A glutamate on an exposed helix of inorganic pyrophosphatase was the most distinctive residue of this site, touched by both the heavy chain (HC) and the light chain (LC) of an antibody Fv. Every structure and binding effect described here was a computational prediction, not a measurement.

Target sequence: MNPWHDVSFGDESPSIVQCIIEIPSGSKAKYELDKESGLLRLDRVLFSSVHYPANYGFIPRTYCDDKDPLDVLVISQVEVVPFCIVNAKVIGVMRMLDGGEKDDKIIAVAADDISVKHYNDISDLPPHTILEVQRFFEDYKKLENKKVVVEDFLGREEALRIVNESIELYNVTFKK

Starting antibody: VH: QVQLQESGPGLVKPSQTLSLTCSFSGFILNRRTILEGWIRQPSGKGLEWLAYINIDDDTFYNPSLKSRLTISKDTSKNQVSLKITSVTAADTAVYFCARRDPSILDYWGQGTLVTVSS VL: DIQMTQSTSSLSASVGDRVTITCRASQRINTNLAWYQQKPGKAVKLLIYYADILQSGVPSRFSGSGSGTDYTLTISSLQQEDFATYFCQQSLNYTTTFGQGTKLEIK

Predicted structure:
Amino acid sequence: MNPWHDVSFGDESPSIVQCIIEIPSGSKAKYELDKESGLLRLDRVLFSSVHYPANYGFIPRTYCDDKDPLDVLVISQVEVVPFCIVNAKVIGVMRMLDGGEKDDKIIAVAADDISVKHYNDISDLPPHTILEVQRFFEDYKKLENKKVVVEDFLGREEALRIVNESIELYNVTFKK
Amino acid sequence: QVQLQESGPGLVKPSQTLSLTCSFSGFILNRRTILEGWIRQPSGKGLEWLAYINIDDDTFYNPSLKSRLTISKDTSKNQVSLKITSVTAADTAVYFCARRDPSILDYWGQGTLVTVSS
Amino acid sequence: DIQMTQSTSSLSASVGDRVTITCRASQRINTNLAWYQQKPGKAVKLLIYYADILQSGVPSRFSGSGSGTDYTLTISSLQQEDFATYFCQQSLNYTTTFGQGTKLEIK
């Protein structure tokens, strides 16, 4: 079993996607899918006194220019256990540079969580929520002497385009 | 601004090979998810997709016509070409080229009429 | 392959009318649906993509809706320039398929 390749991104993409959570909201542990084994690997404990502001993972059967699946933050009132599949409604995208490389993150809300499922676009979120996400990503590698720049946040239209682009790139790369 | 223009023979005899060229400007084929392709429309009928090609020469063909179709490109000239072998009267149509990016046909040419007749 | 069905081949309407054009997919396509406008002698024009997103430069009187297998294009108040043929298209996979078209004519 390799969750990246063997789990569907769902029947309602790009608007609602199945996401595989790697890192629970509030965690200081940075877990990542180990592509070769299909297990979750503890990459590191964050050096900084910061915690993930939302559940973090990836959309299966997607592929990006950095050769990884497309990353997603899933906003919910609950912490989601690692390797759980969550249906998430796509509402926006955070554009960022990590060490000068493009590393965009989809912003989504848990589709089955009544406290957030009414949001349709990133502009519907409380502004402080966006600020907290931005501050976390710009700060979380600071004590590792690595620079992350969050460029901007874009809405649903651009996010849907990026999801579909990553699905297409996966298909061209891994399917005949 | 994005522009696509078809050119073709106008008239082709049955059993011959139909060759079409699409010249495009305002974009380049620089991502694997940008496709250039061909759609046709017989008079008074619906649209029928024929083929797509990307920067890496990955090709996609309508399965019902695949044995007769060849799509190719010349990236240095911003051109994509389609060949259809062994044409019959059923191949008479207006032929459009279009861009697919990533799953949306956002720009189309004006179309060129090709008539297959003795 | 995914078949797209527009059950109505033509509609008659007057300027100012509200018109709805429907499209049904043979399987779920999950908002991977686009609408196009075709006028004689002109290039085909994209109106709506991802079922409900309006293409840049398209008037706001056009809107799309739907999910799963059932989709609609709505023109809230017809203008003279809106008389044309409208096609739906599934964008889920490379085997691109179109509806048969709905011709909108002056009453």

Numbering runs sequentially along each chain, and residues without an HC or LC label belong to the target. The glutamate, Glu168, lay in a helical stretch from Arg156 to Thr173, beside a loop spanning Asp11 to Ser15. Each variant was made from, and compared with, the best design so far, called the parent sequence.

## Variant 1: LC R28G

LC Arg28, in CDR-L1, formed a salt bridge with Glu12. Substituting glycine was predicted to make the antibody bind far worse. No reliable pose emerged, plausibly because the acidic loop had lost its positive partner.

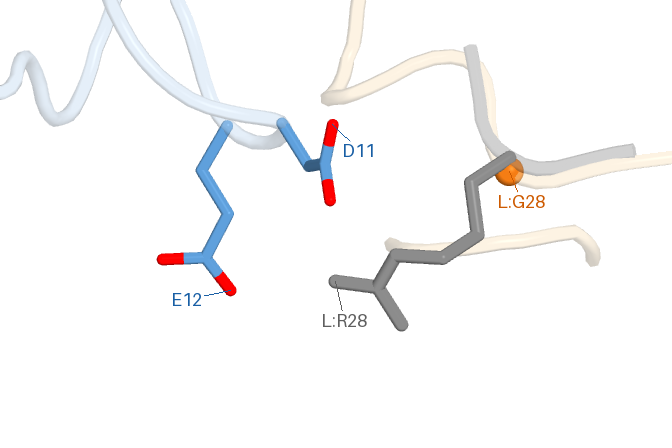
LC R28G overlaid on the parent pose near Asp11 and Glu12, with the old side chain gray, the new residue orange and target residues blue. Here and below, any dashes link polar atoms that lie close in one sampled model; the text counts only contacts that most of the models share.

## Variant 2: LC D52W

LC Asp52, in CDR-L2, formed a salt bridge with Arg156. With tryptophan there, predicted binding dropped. The complex could not be placed with confidence, but a neutral ring would be unable to preserve the charge pair.

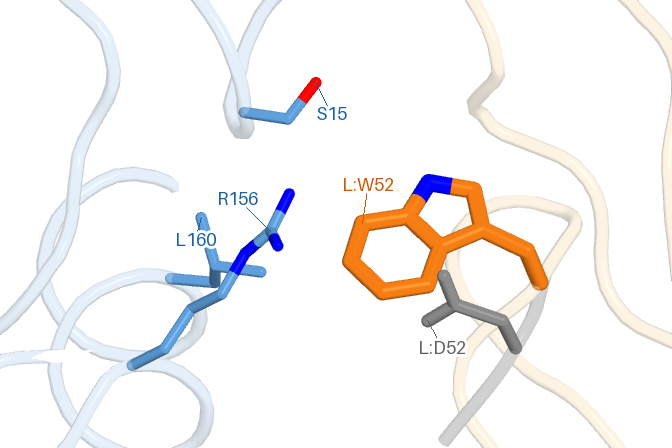
LC D52W with Ser15, Arg156 and Leu160.

## Variant 3: LC D52S

Serine next replaced the same aspartate opposite Arg156. This variant was modelled as a much weaker binder than the parent sequence. Its pose was uncertain, and the loss with so small a residue suggested that bulk alone had not been tryptophan's problem.

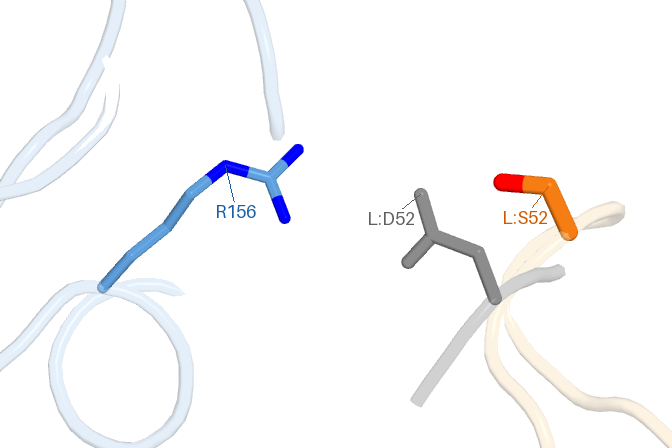
LC D52S beside Arg156.

## Variant 4: HC P102Y, LC R28Y

Tyrosines replaced HC Pro102, which lay against Asn164 and Glu165 from CDR-H3, and LC Arg28, the partner of Glu12. The predicted outcome was a large loss of affinity, without a dependable pose. Crowding at the helix or the missing charge could have been responsible.

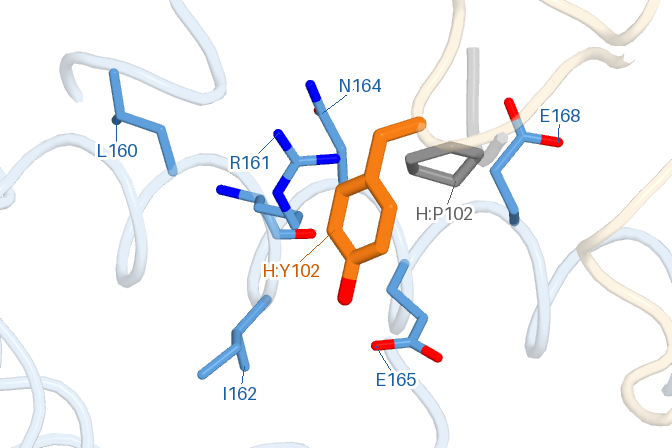
HC P102Y overlaid on the parent pose near Arg161, Asn164, Glu165 and Glu168.

## Variant 5: HC R32N, LC Y49F

HC Arg32, in CDR-H1, covered Leu169 and Val172 and hydrogen-bonded to Thr173 and the Val172 backbone. Framework residue LC Tyr49 hydrogen-bonded to Glu157. With asparagine and phenylalanine in their respective places, the variant was expected to perform far worse than the parent sequence. Its geometry was unresolved, and the lost reach of one side chain or the lost hydroxyl of the other may have mattered.

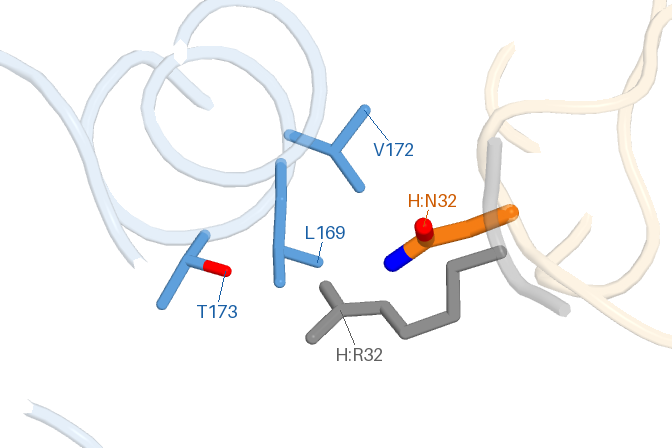
HC R32N with Leu169, Val172 and Thr173.

## Variant 6: LC D52Q

Glutamine offered a longer, neutral amide in place of the LC Asp52 carboxylate paired with Arg156. The substitution made computed binding far worse and left the pose in doubt. Polarity apparently could not stand in for negative charge.

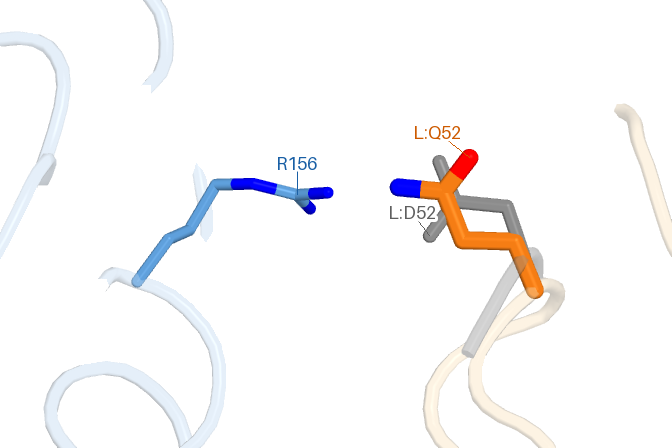
LC D52Q beside Arg156.

## Variant 7: LC R28H

Histidine replaced the arginine that bridged to Glu12. Predicted binding fell sharply, and no trustworthy pose was found. Shorter and mostly uncharged at neutral pH, histidine probably maintained the salt bridge no better than glycine.

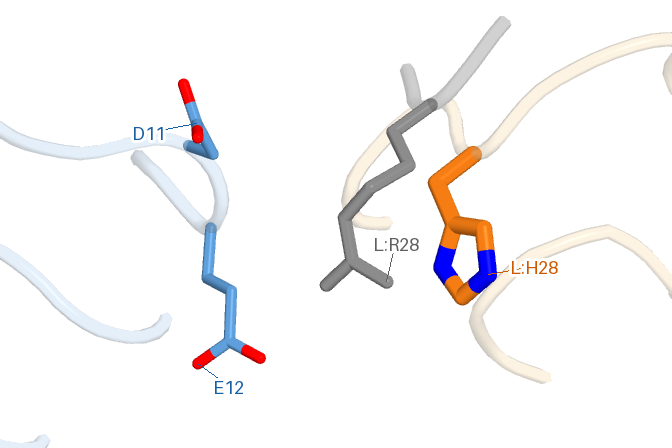
LC R28H with Asp11 and Glu12.

## Variant 8: LC Y50L

LC Tyr50, in CDR-L2, rested on Leu160, Arg161 and Asn164 and hydrogen-bonded to the last. The leucine variant was a weaker predicted binder than the parent sequence. Its contacts were uncertain, but a branched side chain likely covered the helix less well than a broad ring.

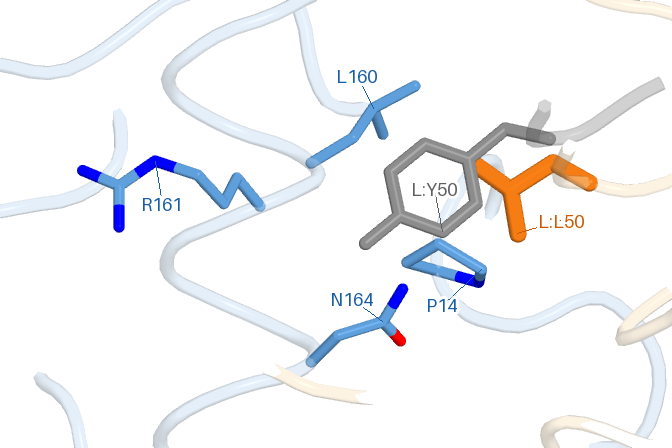
LC Y50L with Pro14, Leu160, Arg161 and Asn164.

## Variant 9: LC Y94F

Phenylalanine removed the hydroxyl from LC Tyr94, a CDR-L3 residue packed against Glu168. The predicted outcome was a large gain of affinity, and this became the parent sequence. The ring now also touched Asn171 and Val172, perhaps settling more easily with no hydroxyl to accommodate. Elsewhere, HC Ser103 gained a hydrogen bond to Glu168, and LC Thr31 bonded to the Ser13 backbone.

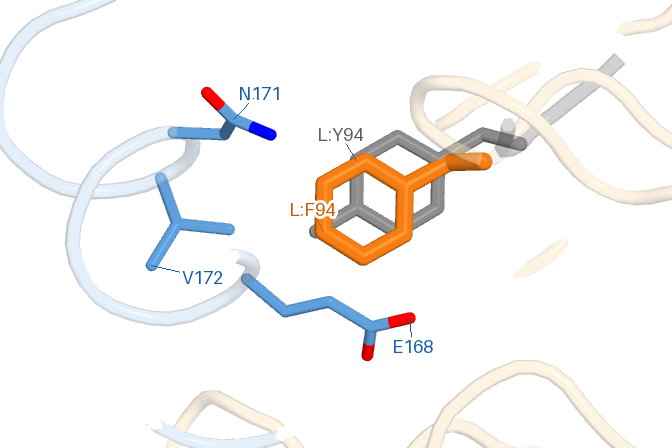
LC Y94F with Glu168, Asn171 and Val172.

## Variant 10: HC R31T, LC I53K

HC Arg31 formed salt bridges with Asp65 and Glu165, while LC Ile53 leaned on Glu157. With threonine and lysine introduced, the variant was computed to perform far worse than the parent sequence. No clear pose remained. Losing the bridges may have hurt, as may placing lysine near Arg156.

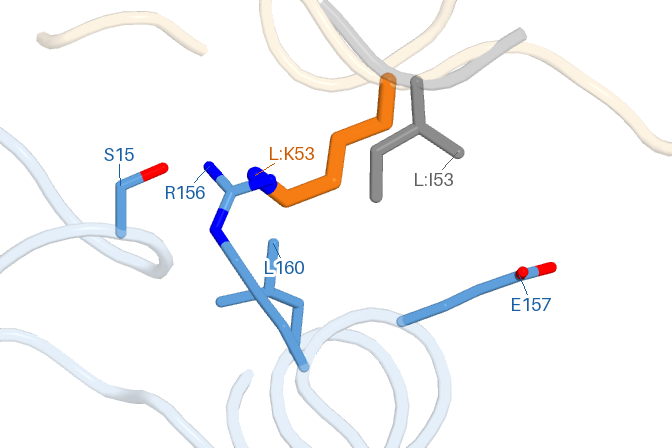
LC I53K overlaid on the parent pose near Ser15, Arg156, Glu157 and Leu160.

## Variant 11: LC N30G, LC T31I

In CDR-L1, LC Asn30 only grazed Asp11 and Ser13, whereas LC Thr31 hydrogen-bonded to Ser15 and the Ser13 backbone. Glycine and isoleucine together made little difference to predicted binding and were not kept. The glycine brushed the loop, and the isoleucine packed against Pro14, Ser15 and Leu160. That packing, or the glycine, may have offset the lost hydrogen bonds.

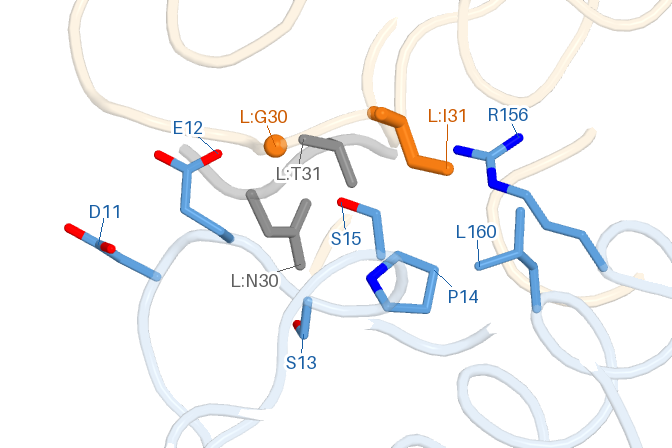
LC N30G and LC T31I with the Asp11 to Ser15 loop and Leu160.

## Variant 12: LC T31F

LC Thr31, still bonded to Ser13 and Ser15, was changed to phenylalanine. Modelled binding dropped steeply, with no credible pose. The ring lacked a hydroxyl and was probably too large to fit beside the loop.

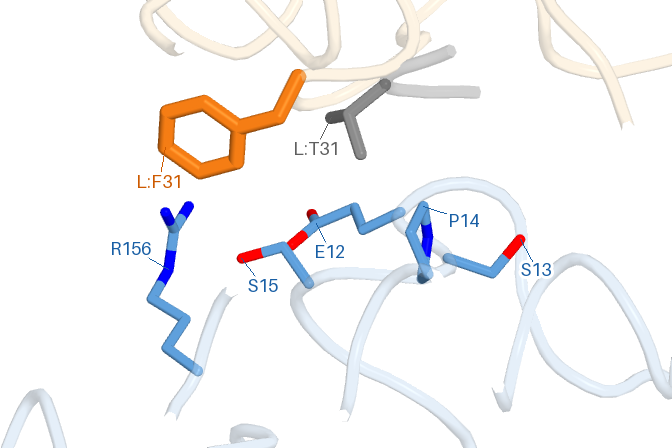
LC T31F with Ser13, Pro14, Ser15 and Arg156.

## Variant 13: HC F60W, HC S103G

HC Phe60, in CDR-H2, scarcely reached Val172, and HC Ser103, in CDR-H3, bonded to Glu168 through both backbone and side chain. The tryptophan and glycine variant was a stronger predicted binder and became the parent sequence. HC Trp60 packed against Val172, while HC Gly103 retained the backbone bond. The larger ring may have closed a gap, although neither substitution was tested alone.

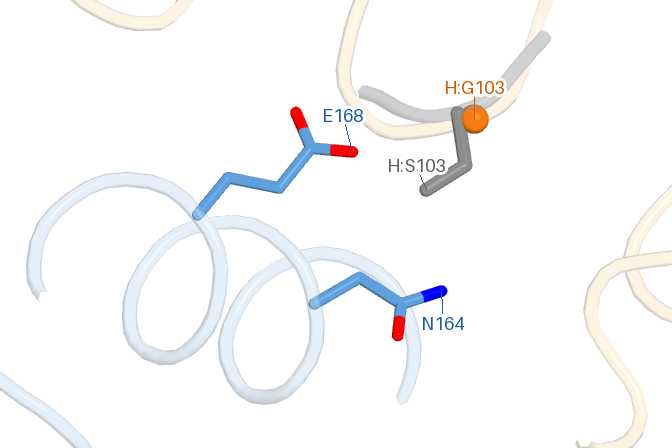
HC S103G with Asn164 and Glu168.

## Variant 14: HC W60Y, HC I104Q

Tyrosine replaced HC Trp60 over Val172, and glutamine replaced HC Ile104, which had no consistent target contact. A large loss of affinity was predicted. The tyrosine merely skimmed Val172, the glutamine made no lasting contact, and HC Pro102 lost its packing against Asn164. Reduced coverage of the valine or a disturbed CDR-H3 could explain the result.

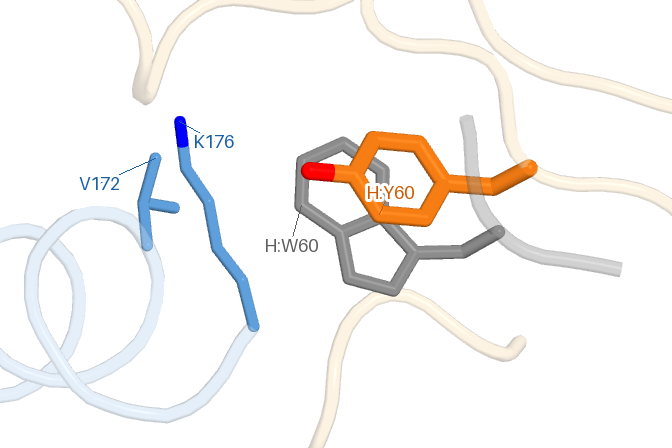
HC W60Y with Val172 and Lys176.

## Variant 15: LC N30G

By now LC Asn30 lay against Asp11 and Ser13, hydrogen-bonding to Ser13 and the Gly10 backbone. With glycine as its only substitution, the variant was predicted to outperform the parent sequence, and replaced it. LC Gly30 bonded backbone to backbone with Asp11, LC Arg28 regained its bridge to Glu12, and LC Thr31 engaged Ser15 more fully. Glycine's flexibility probably let the two loops fit more closely.

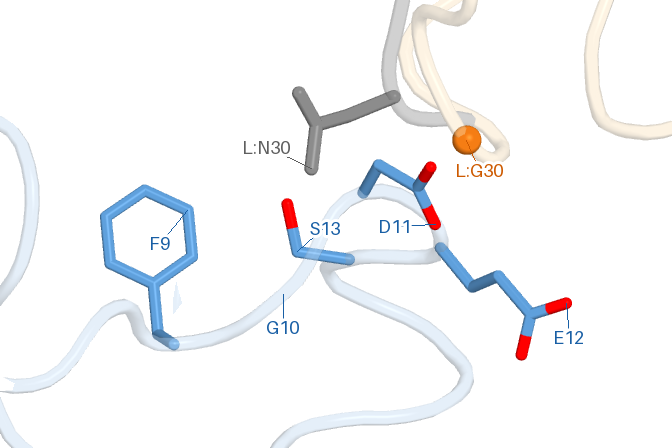
LC N30G with Gly10, Asp11, Glu12 and Ser13.

## Variant 16: LC G30N, LC T31I

Asparagine returned in place of LC Gly30, which bonded to Asp11, and isoleucine replaced LC Thr31, which held Ser13 and Ser15. The pair made predicted binding worse. The asparagine bonded to the Asp11 backbone and the isoleucine touched Pro14 and Leu160, but LC Arg28 lost its bridges to Asp11 and Glu12. Since isoleucine had been tolerated alongside glycine, removing the glycine may have been the costlier change.

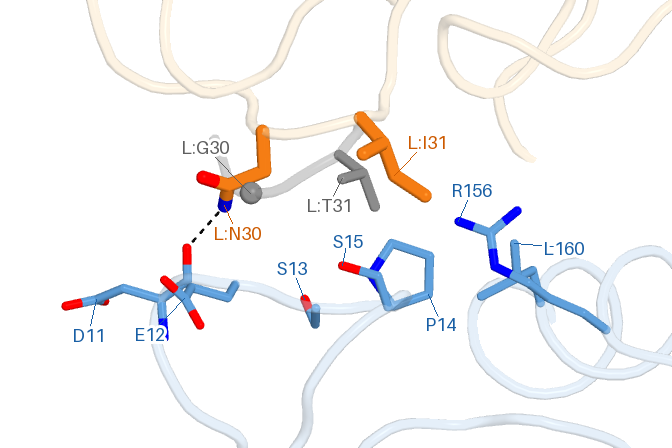
LC G30N and LC T31I with the Asp11 to Ser15 loop and Leu160.

## Variant 17: LC Y50E

Glutamate replaced LC Tyr50, whose ring now spanned Pro14, Leu160, Arg161 and Asn164. Computed binding fell markedly. The glutamate touched Pro14 and hydrogen-bonded to Asn164 but no longer covered Leu160 or Arg161. As with leucine, the likely deficit was the broad aromatic surface.

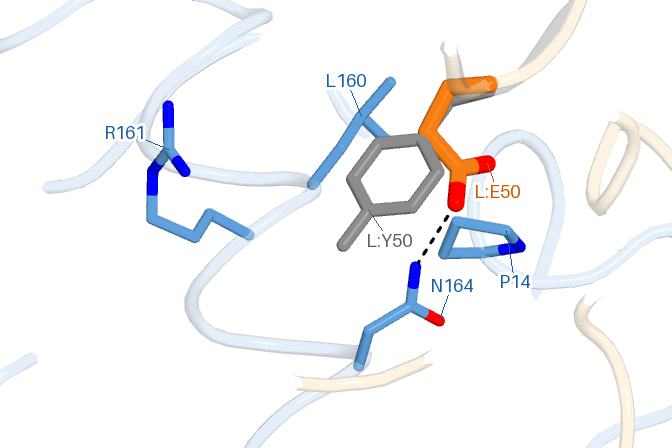
LC Y50E with Pro14, Leu160, Arg161 and Asn164.

## The resulting design

Variant 15 was the best overall, predicted to bind far better than the starting antibody. It carried HC F60W, HC S103G, LC N30G and LC Y94F.

Final antibody: VH: QVQLQESGPGLVKPSQTLSLTCSFSGFILNRRTILEGWIRQPSGKGLEWLAYINIDDDTWYNPSLKSRLTISKDTSKNQVSLKITSVTAADTAVYFCARRDPGILDYWGQGTLVTVSS VL: DIQMTQSTSSLSASVGDRVTITCRASQRIGTNLAWYQQKPGKAVKLLIYYADILQSGVPSRFSGSGSGTDYTLTISSLQQEDFATYFCQQSLNFTTTFGQGTKLEIK

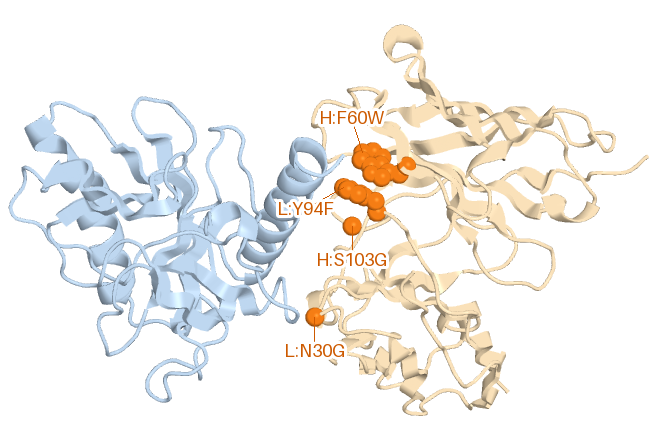
The final complex, with the target pale blue, the antibody pale orange and side chains that differ from the start as orange spheres.

The predictions favored complementary charges, most clearly arginine at LC 28 facing Asp11 and Glu12, and aspartate at LC 52 facing Arg156. HC Arg31 and HC Arg100 paired with Glu165 and Glu168, and HC Arg32 covered Leu169 and Val172, although none of these was varied alone.

Along the helix, they favored aromatic rings: tyrosine at LC 50, phenylalanine at LC 94, and tryptophan at HC 60 in combination with glycine at HC 103. Against the target loop, they favored glycine at LC 30 beside a small, hydrogen-bonding threonine at LC 31. The changes to avoid, by these predictions, were neutralizing the salt bridges, removing the ring at LC 50 and placing a bulky ring at LC 31.